# Side-chain replacements in a minibinder against a Woesebacteria carrier domain-containing protein

Target, a carrier domain-containing protein from Candidatus Woesebacteria (possibly a single domain of it): MDETLNINKIKELLASQIGVEPEDIDEEDFFTEDLHMTPTDLTDFTNVLEKEGFNTAKVDFTEIETVGDLIEALFQHEELK

Starting minibinder, 86 residues: SNLEERKREALNELRRENLRKVGAYKRAYREEFEKAFDERFGKLRGEMSEKAYERARKRAFHAVVRFLAKPEIEEYERKAEEIESQ

In silico complex, binder last:
Amino acid sequence: MDETLNINKIKELLASQIGVEPEDIDEEDFFTEDLHMTPTDLTDFTNVLEKEGFNTAKVDFTEIETVGDLIEALFQHEELK
Amino acid sequence: SNLEERKREALNELRRENLRKVGAYKRAYREEFEKAFDERFGKLRGEMSEKAYERARKRAFHAVVRFLAKPEIEEYERKAEEIESQ
């Protein structure tokens, strides 16, 4: 899949989840401090991502702080296959 | 419930406003910060991975932005707590 299209899709899904526009989201945004998401919000978002075809099973969420961290983690495992 | 829906809508609008206000600081200061950071720390790229360097720069910028936008962040926190307490 095209990485740019996947990044845009992830931002669209996140924006929809938290009630903002995709252009309001920056990869440097922290989920908790910038987007004001709770741990429950993050869990719900991972379920949304899986329904849309993203594989979250190998993501170490203890290492995820920003939108960019999640994007990188989601695409990192394709290189390890 | 209608009350819970109104609270969610209010929190979403507040989040949007805060994101836009903090985002304005990010846009205004990113270039200046990254130039200064790279001038001071750019030689460390030979001693660490590019990923580690970019992560450090990202975290440092985040800290600066939160410092500059502290009044806006505190306003968000106050208003969000008020909405949640309804």

The site was an acidic surface surrounding a few hydrophobic side chains. On binder helix 1, Arg15 and Leu19 covered the target patch of Ile18, Val20 and Leu35, while Lys26 and Arg30 paired with nearby carboxylates. Helix 2 placed His62 against target Phe30 and presented Arg55, Lys58 and Arg59 to the target's Glu65–Asp69 stretch. Binder Asn18 and Tyr76 both met target His36.

All structures and binding outcomes described here were computed, and none was measured experimentally. Each round was made on, and compared with, the reference, meaning the best design up to that point.

## Round 1: H62L

H62L was predicted to bind worse. In helix 2, histidine had rested on target Phe30 and hydrogen-bonded to Glu33. Leucine kept the Phe30 contact and reached target Glu28, but the binder shifted, possibly because a nonpolar side chain could not supply the hydrogen bond.

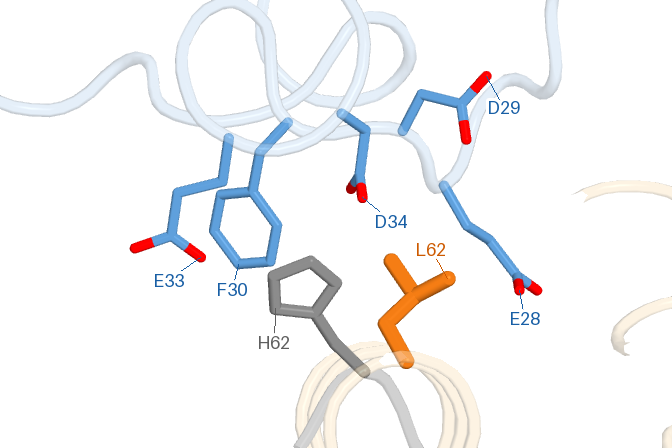
H62L near target Phe30 and Glu33, with the old side chain gray, the new one orange and target residues blue. In every panel, a dashed line is a polar contact in that particular model; a bond that most other predictions lack is treated as absent in the text.

## Round 2: R15Y

The helix 1 replacement R15Y was expected to hurt. Arginine had hydrogen-bonded to the target backbone at Ile18 and Leu35. Tyrosine packed more broadly but kept only the Leu35 bond, and binder Asn12 left target Gly19. The rigid ring may have fitted this patch less well.

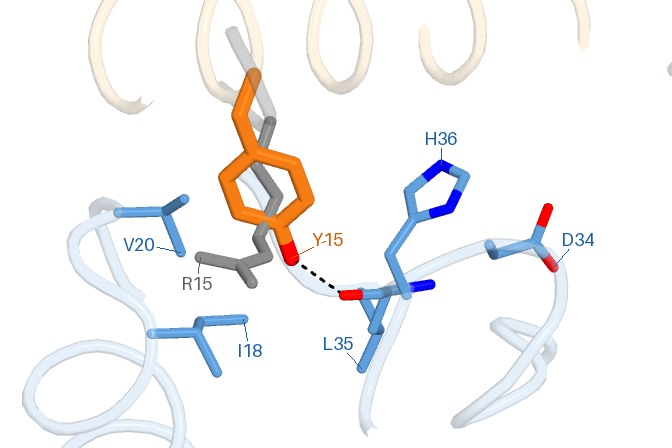
R15Y among target Ile18, Val20, Leu35 and His36.

## Round 3: L19Q

With L19Q, predicted binding was worse. Leucine had lain against target Val20, Asp34 and Leu35. Glutamine bonded to the Asp34 backbone but gave up Leu35, and the binder moved, suggesting that a polar amide was a poor substitute for hydrophobic cover.

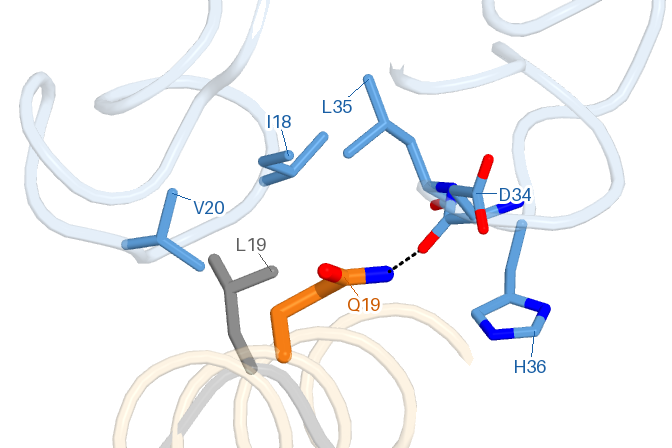
L19Q near target Val20, Asp34 and Leu35, with the old binder superposed on the new pose.

## Round 4: R30Q

R30Q left predicted binding about the same and was not retained. The salt bridge from helix 1 to target Glu28 gave way to a glancing contact, so that ion pair probably contributed little.

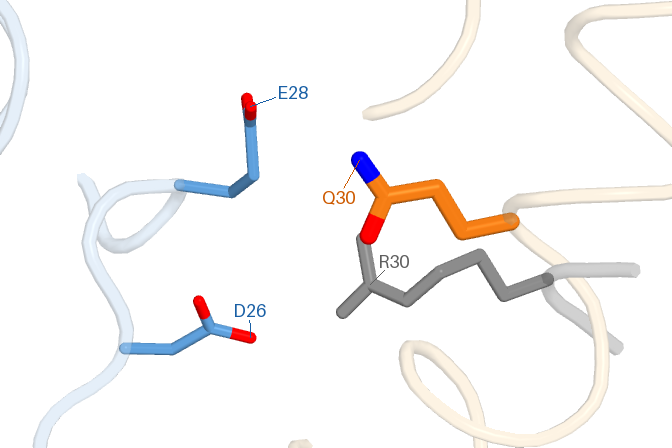
R30Q beside target Asp26 and Glu28.

## Round 5: L19F, R66K and Y76A

Together, L19F, R66K and Y76A were predicted to bind far worse. The original residues had engaged the target's hydrophobic patch, Glu33 and His36, respectively. The variant could not be placed reliably on the target, so its contacts could not explain the loss or assign it to one replacement.

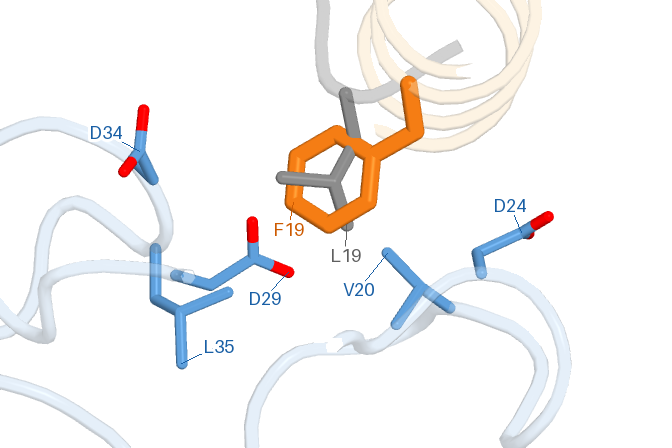
L19F with target Val20, Asp34 and Leu35.

## Round 6: R55K

R55K was expected neither to help nor to hurt, and the reference stood. Arginine in helix 2 had formed a salt bridge with target Glu65, whereas lysine found no lasting partner. That bridge appeared dispensable, perhaps because binder Arg59 also paired with Glu65.

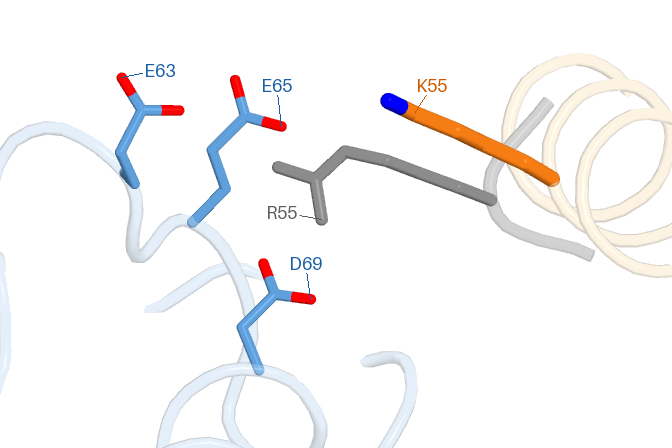
R55K near target Glu63, Glu65 and Asp69.

## Round 7: R30Y

The R30Y variant was predicted to bind about as well as the reference and was set aside. Tyrosine lost the bridge to target Glu28 and made no stable contact of its own, again suggesting that this charge was optional.

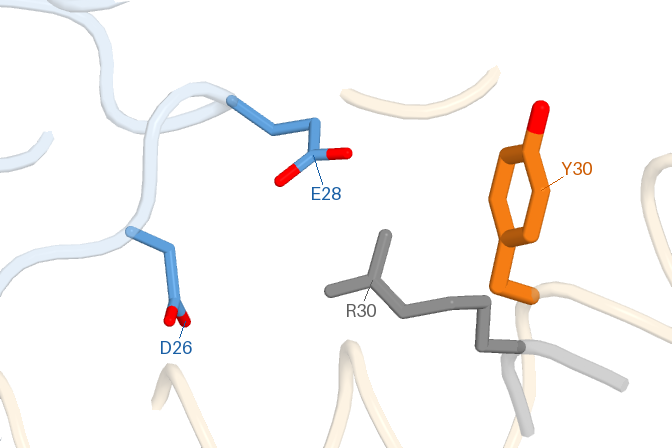
R30Y alongside target Asp26 and Glu28.

## Round 8: K70R

K70R was predicted to bind better and became the reference. Neither lysine nor arginine at this helix 2 position touched the target consistently, so the contacts did not explain the gain.

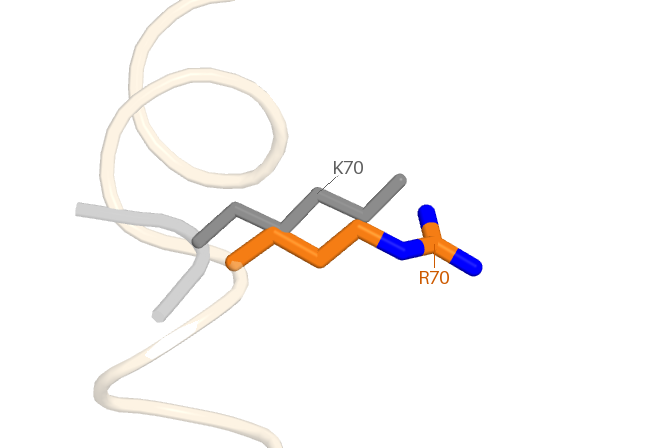
K70R, with no target residue close enough to be drawn.

## Round 9: R15M, R16K and K58R

Combining R15M, R16K and K58R made little difference to predicted binding, and the set was not adopted. Met15 packed on the hydrophobic patch without arginine's backbone bonds. Lys16 stayed on target Val20 but lost the Asp24 bridge that Arg16 made in the reference. Arg58 kept the bridge to target Asp69 and added Glu72. Gains and losses may have cancelled.

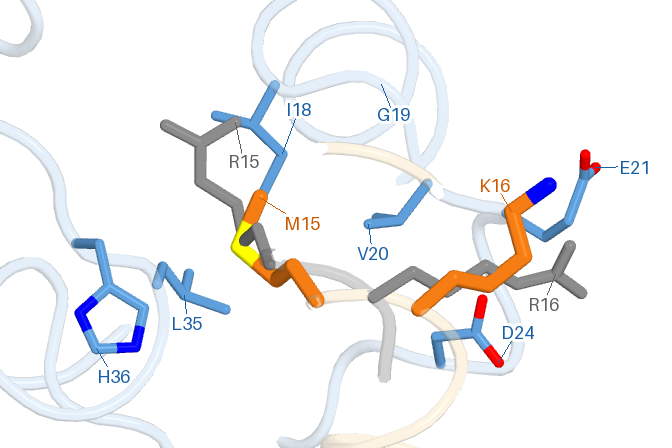
R15M and R16K near target Ile18, Val20, Asp24 and His36.

## Round 10: Y76V

Y76V was expected to hurt greatly. The helix 2 tyrosine had packed against target His36, a contact the shorter valine did not sustain. Hydrogen bonds from binder Asn18 to His36 and from Arg15 to the target Leu35 backbone also disappeared, suggesting that the ring supported this whole corner of the interface.

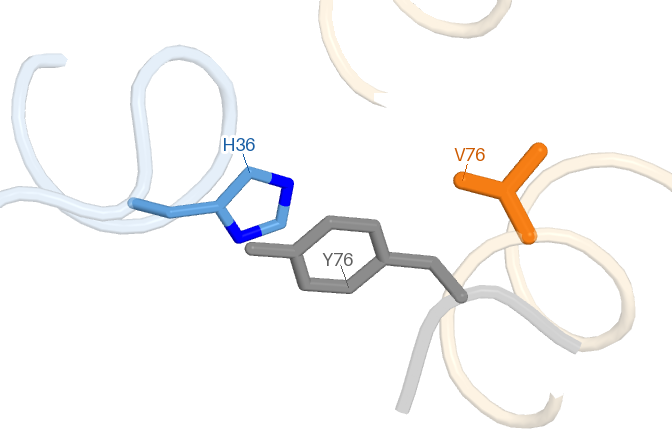
Y76V and target His36.

## Round 11: R15W, R16H and L19F

Predicted binding was far worse with R15W, R16H and L19F. Trp15 and Phe19 still reached the hydrophobic patch, while His16 traded the target Asp24 bridge for backbone bonds at Ile18 and Gly19. The binder shifted, and its Asn18 lost target His36. The rings may have crowded helix 1, although their effects could not be separated.

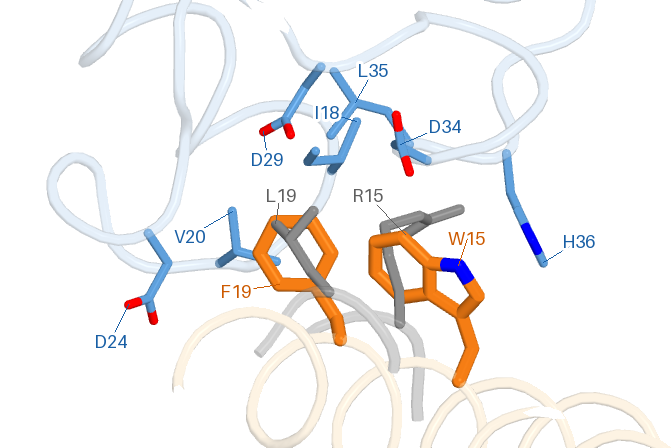
R15W and L19F among target Val20, Asp24, Leu35 and His36.

## Round 12: R59K

R59K in helix 2 was predicted to bind worse. Lysine preserved the bridge to target Glu65, but binder Lys58 lost target Thr66 and Asp69, and binder Lys26 lost Asp34. Charge alone was apparently insufficient to maintain the surrounding contacts.

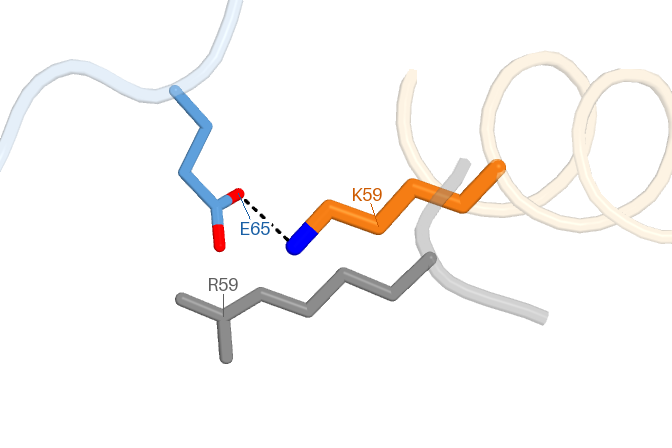
R59K beside target Glu65.

## Round 13: R59S

The replacement R59S was expected to hurt. Serine gave up the bridge to target Glu65 and held no other contact. The binder moved, separating its Arg16 from target Asp24 and its Lys58 from Thr66, which suggested that position 59 helped to set the orientation.

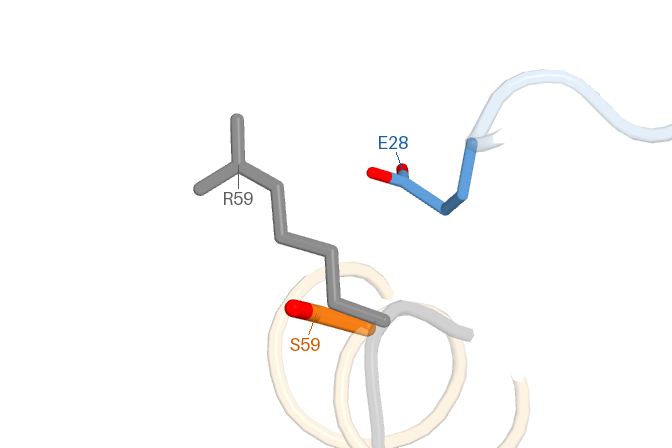
R59S and target Glu28, with the old binder superposed on the new pose.

## Round 14: R15M, R59N and H62M

Jointly, R15M, R59N and H62M were predicted to bind better, and all entered the reference. Met15 exchanged backbone bonds for packing on target Val20 and His36. Asn59 left target Glu65 for Phe30, and Met62 moved from target Phe30 and Glu33 to Glu28. Binder Lys26 switched from target Asp34 to Asp26, and Arg55 gained target Asp69. The benefit may have come from this collective repacking; no replacement was tested alone.

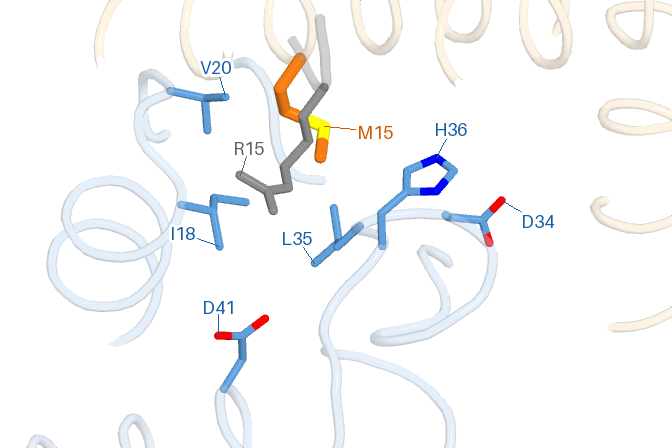
R15M near target Val20, Leu35 and His36.

## Round 15: R55Y

R55Y gave worse predicted binding. Salt bridges to target Glu65 and Asp69 became hydrogen bonds from a neutral ring, and binder Asn59 lost target Phe30. With Arg59 gone, positive charge at position 55 may have mattered more.

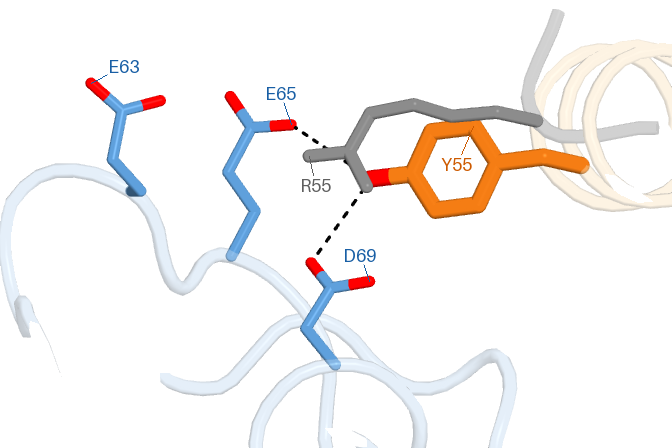
R55Y with target Glu63, Glu65 and Asp69.

## Round 16: K58R

K58R was expected to help and was carried forward. Arginine retained lysine's contacts with target Glu28, Thr66 and Asp69, added packing on Thr66 and formed a bridge to Glu65. Its broad guanidinium group plausibly spanned the neighbouring carboxylates better than an amine could.

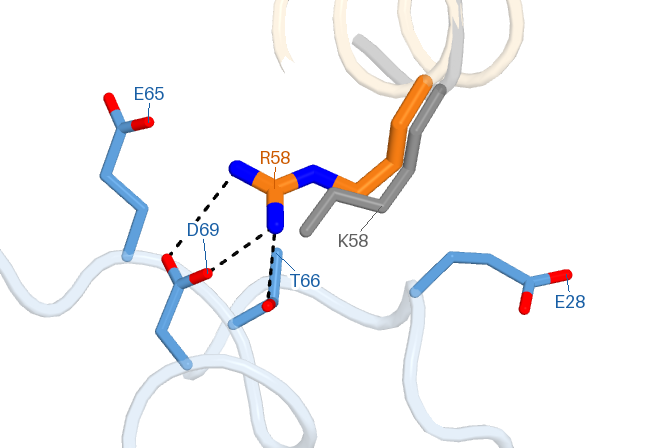
K58R among target Glu28, Glu65, Thr66 and Asp69.

## Round 17: R58T

With R58T, the design was predicted to bind worse. Threonine touched only target Glu28, losing the bridges to Glu65 and Asp69 and the hydrogen bond to Thr66. This position appeared to need both reach and charge.

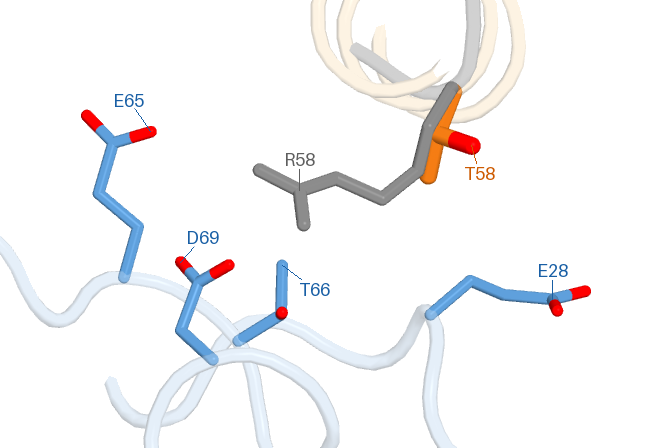
R58T with target Glu28, Glu65, Thr66 and Asp69.

## Final design and preferences of the target

The best design was the round 16 reference, carrying R15M, K58R, R59N, H62M and K70R. It was predicted to bind far better than the starting design, with a confidently modelled interface.

Final sequence: SNLEERKREALNELMRENLRKVGAYKRAYREEFEKAFDERFGKLRGEMSEKAYERARRNAFMAVVRFLARPEIEEYERKAEEIESQ

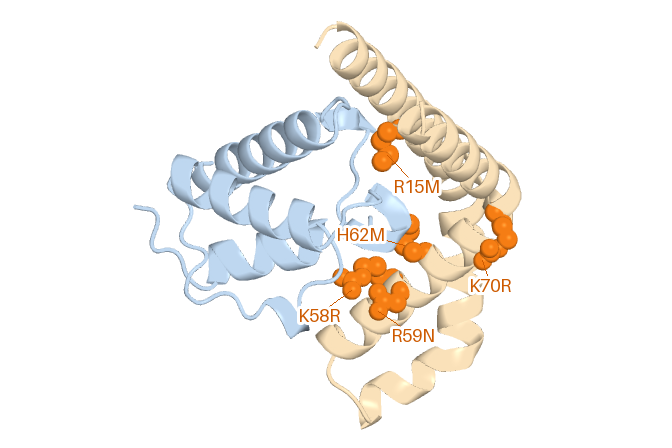
The final complex, with the target pale blue, the binder pale orange and side chains that differ from the start as orange spheres.

Around target Val20, Leu35 and His36, the predictions favored nonaromatic hydrophobic packing from binder Leu19 and Met15, with Tyr76 against His36 and Asn18 hydrogen-bonded to it. At target Glu65 and Asp69, they favored long, positive side chains, especially binder Arg58, supported by Arg55. Binder Asn59 and Met62 covered target Phe30, although their benefit, like that of Met15, appeared only in combination. Arg70 was favored without an evident contact, and binder position 30 tolerated losing its charge.

The predictions disfavored shrinking binder Tyr76 to valine, placing glutamine at 19, loading the 15–19 segment with rings and neutralizing 55 or 58 in the later designs. They also disfavored leucine at 62 and lysine or serine at 59 as lone replacements. Overall, they favored a binder that covered the hydrophobic patch without excess bulk, kept a ring against target His36 and reached the target's Glu65–Asp69 stretch with arginines.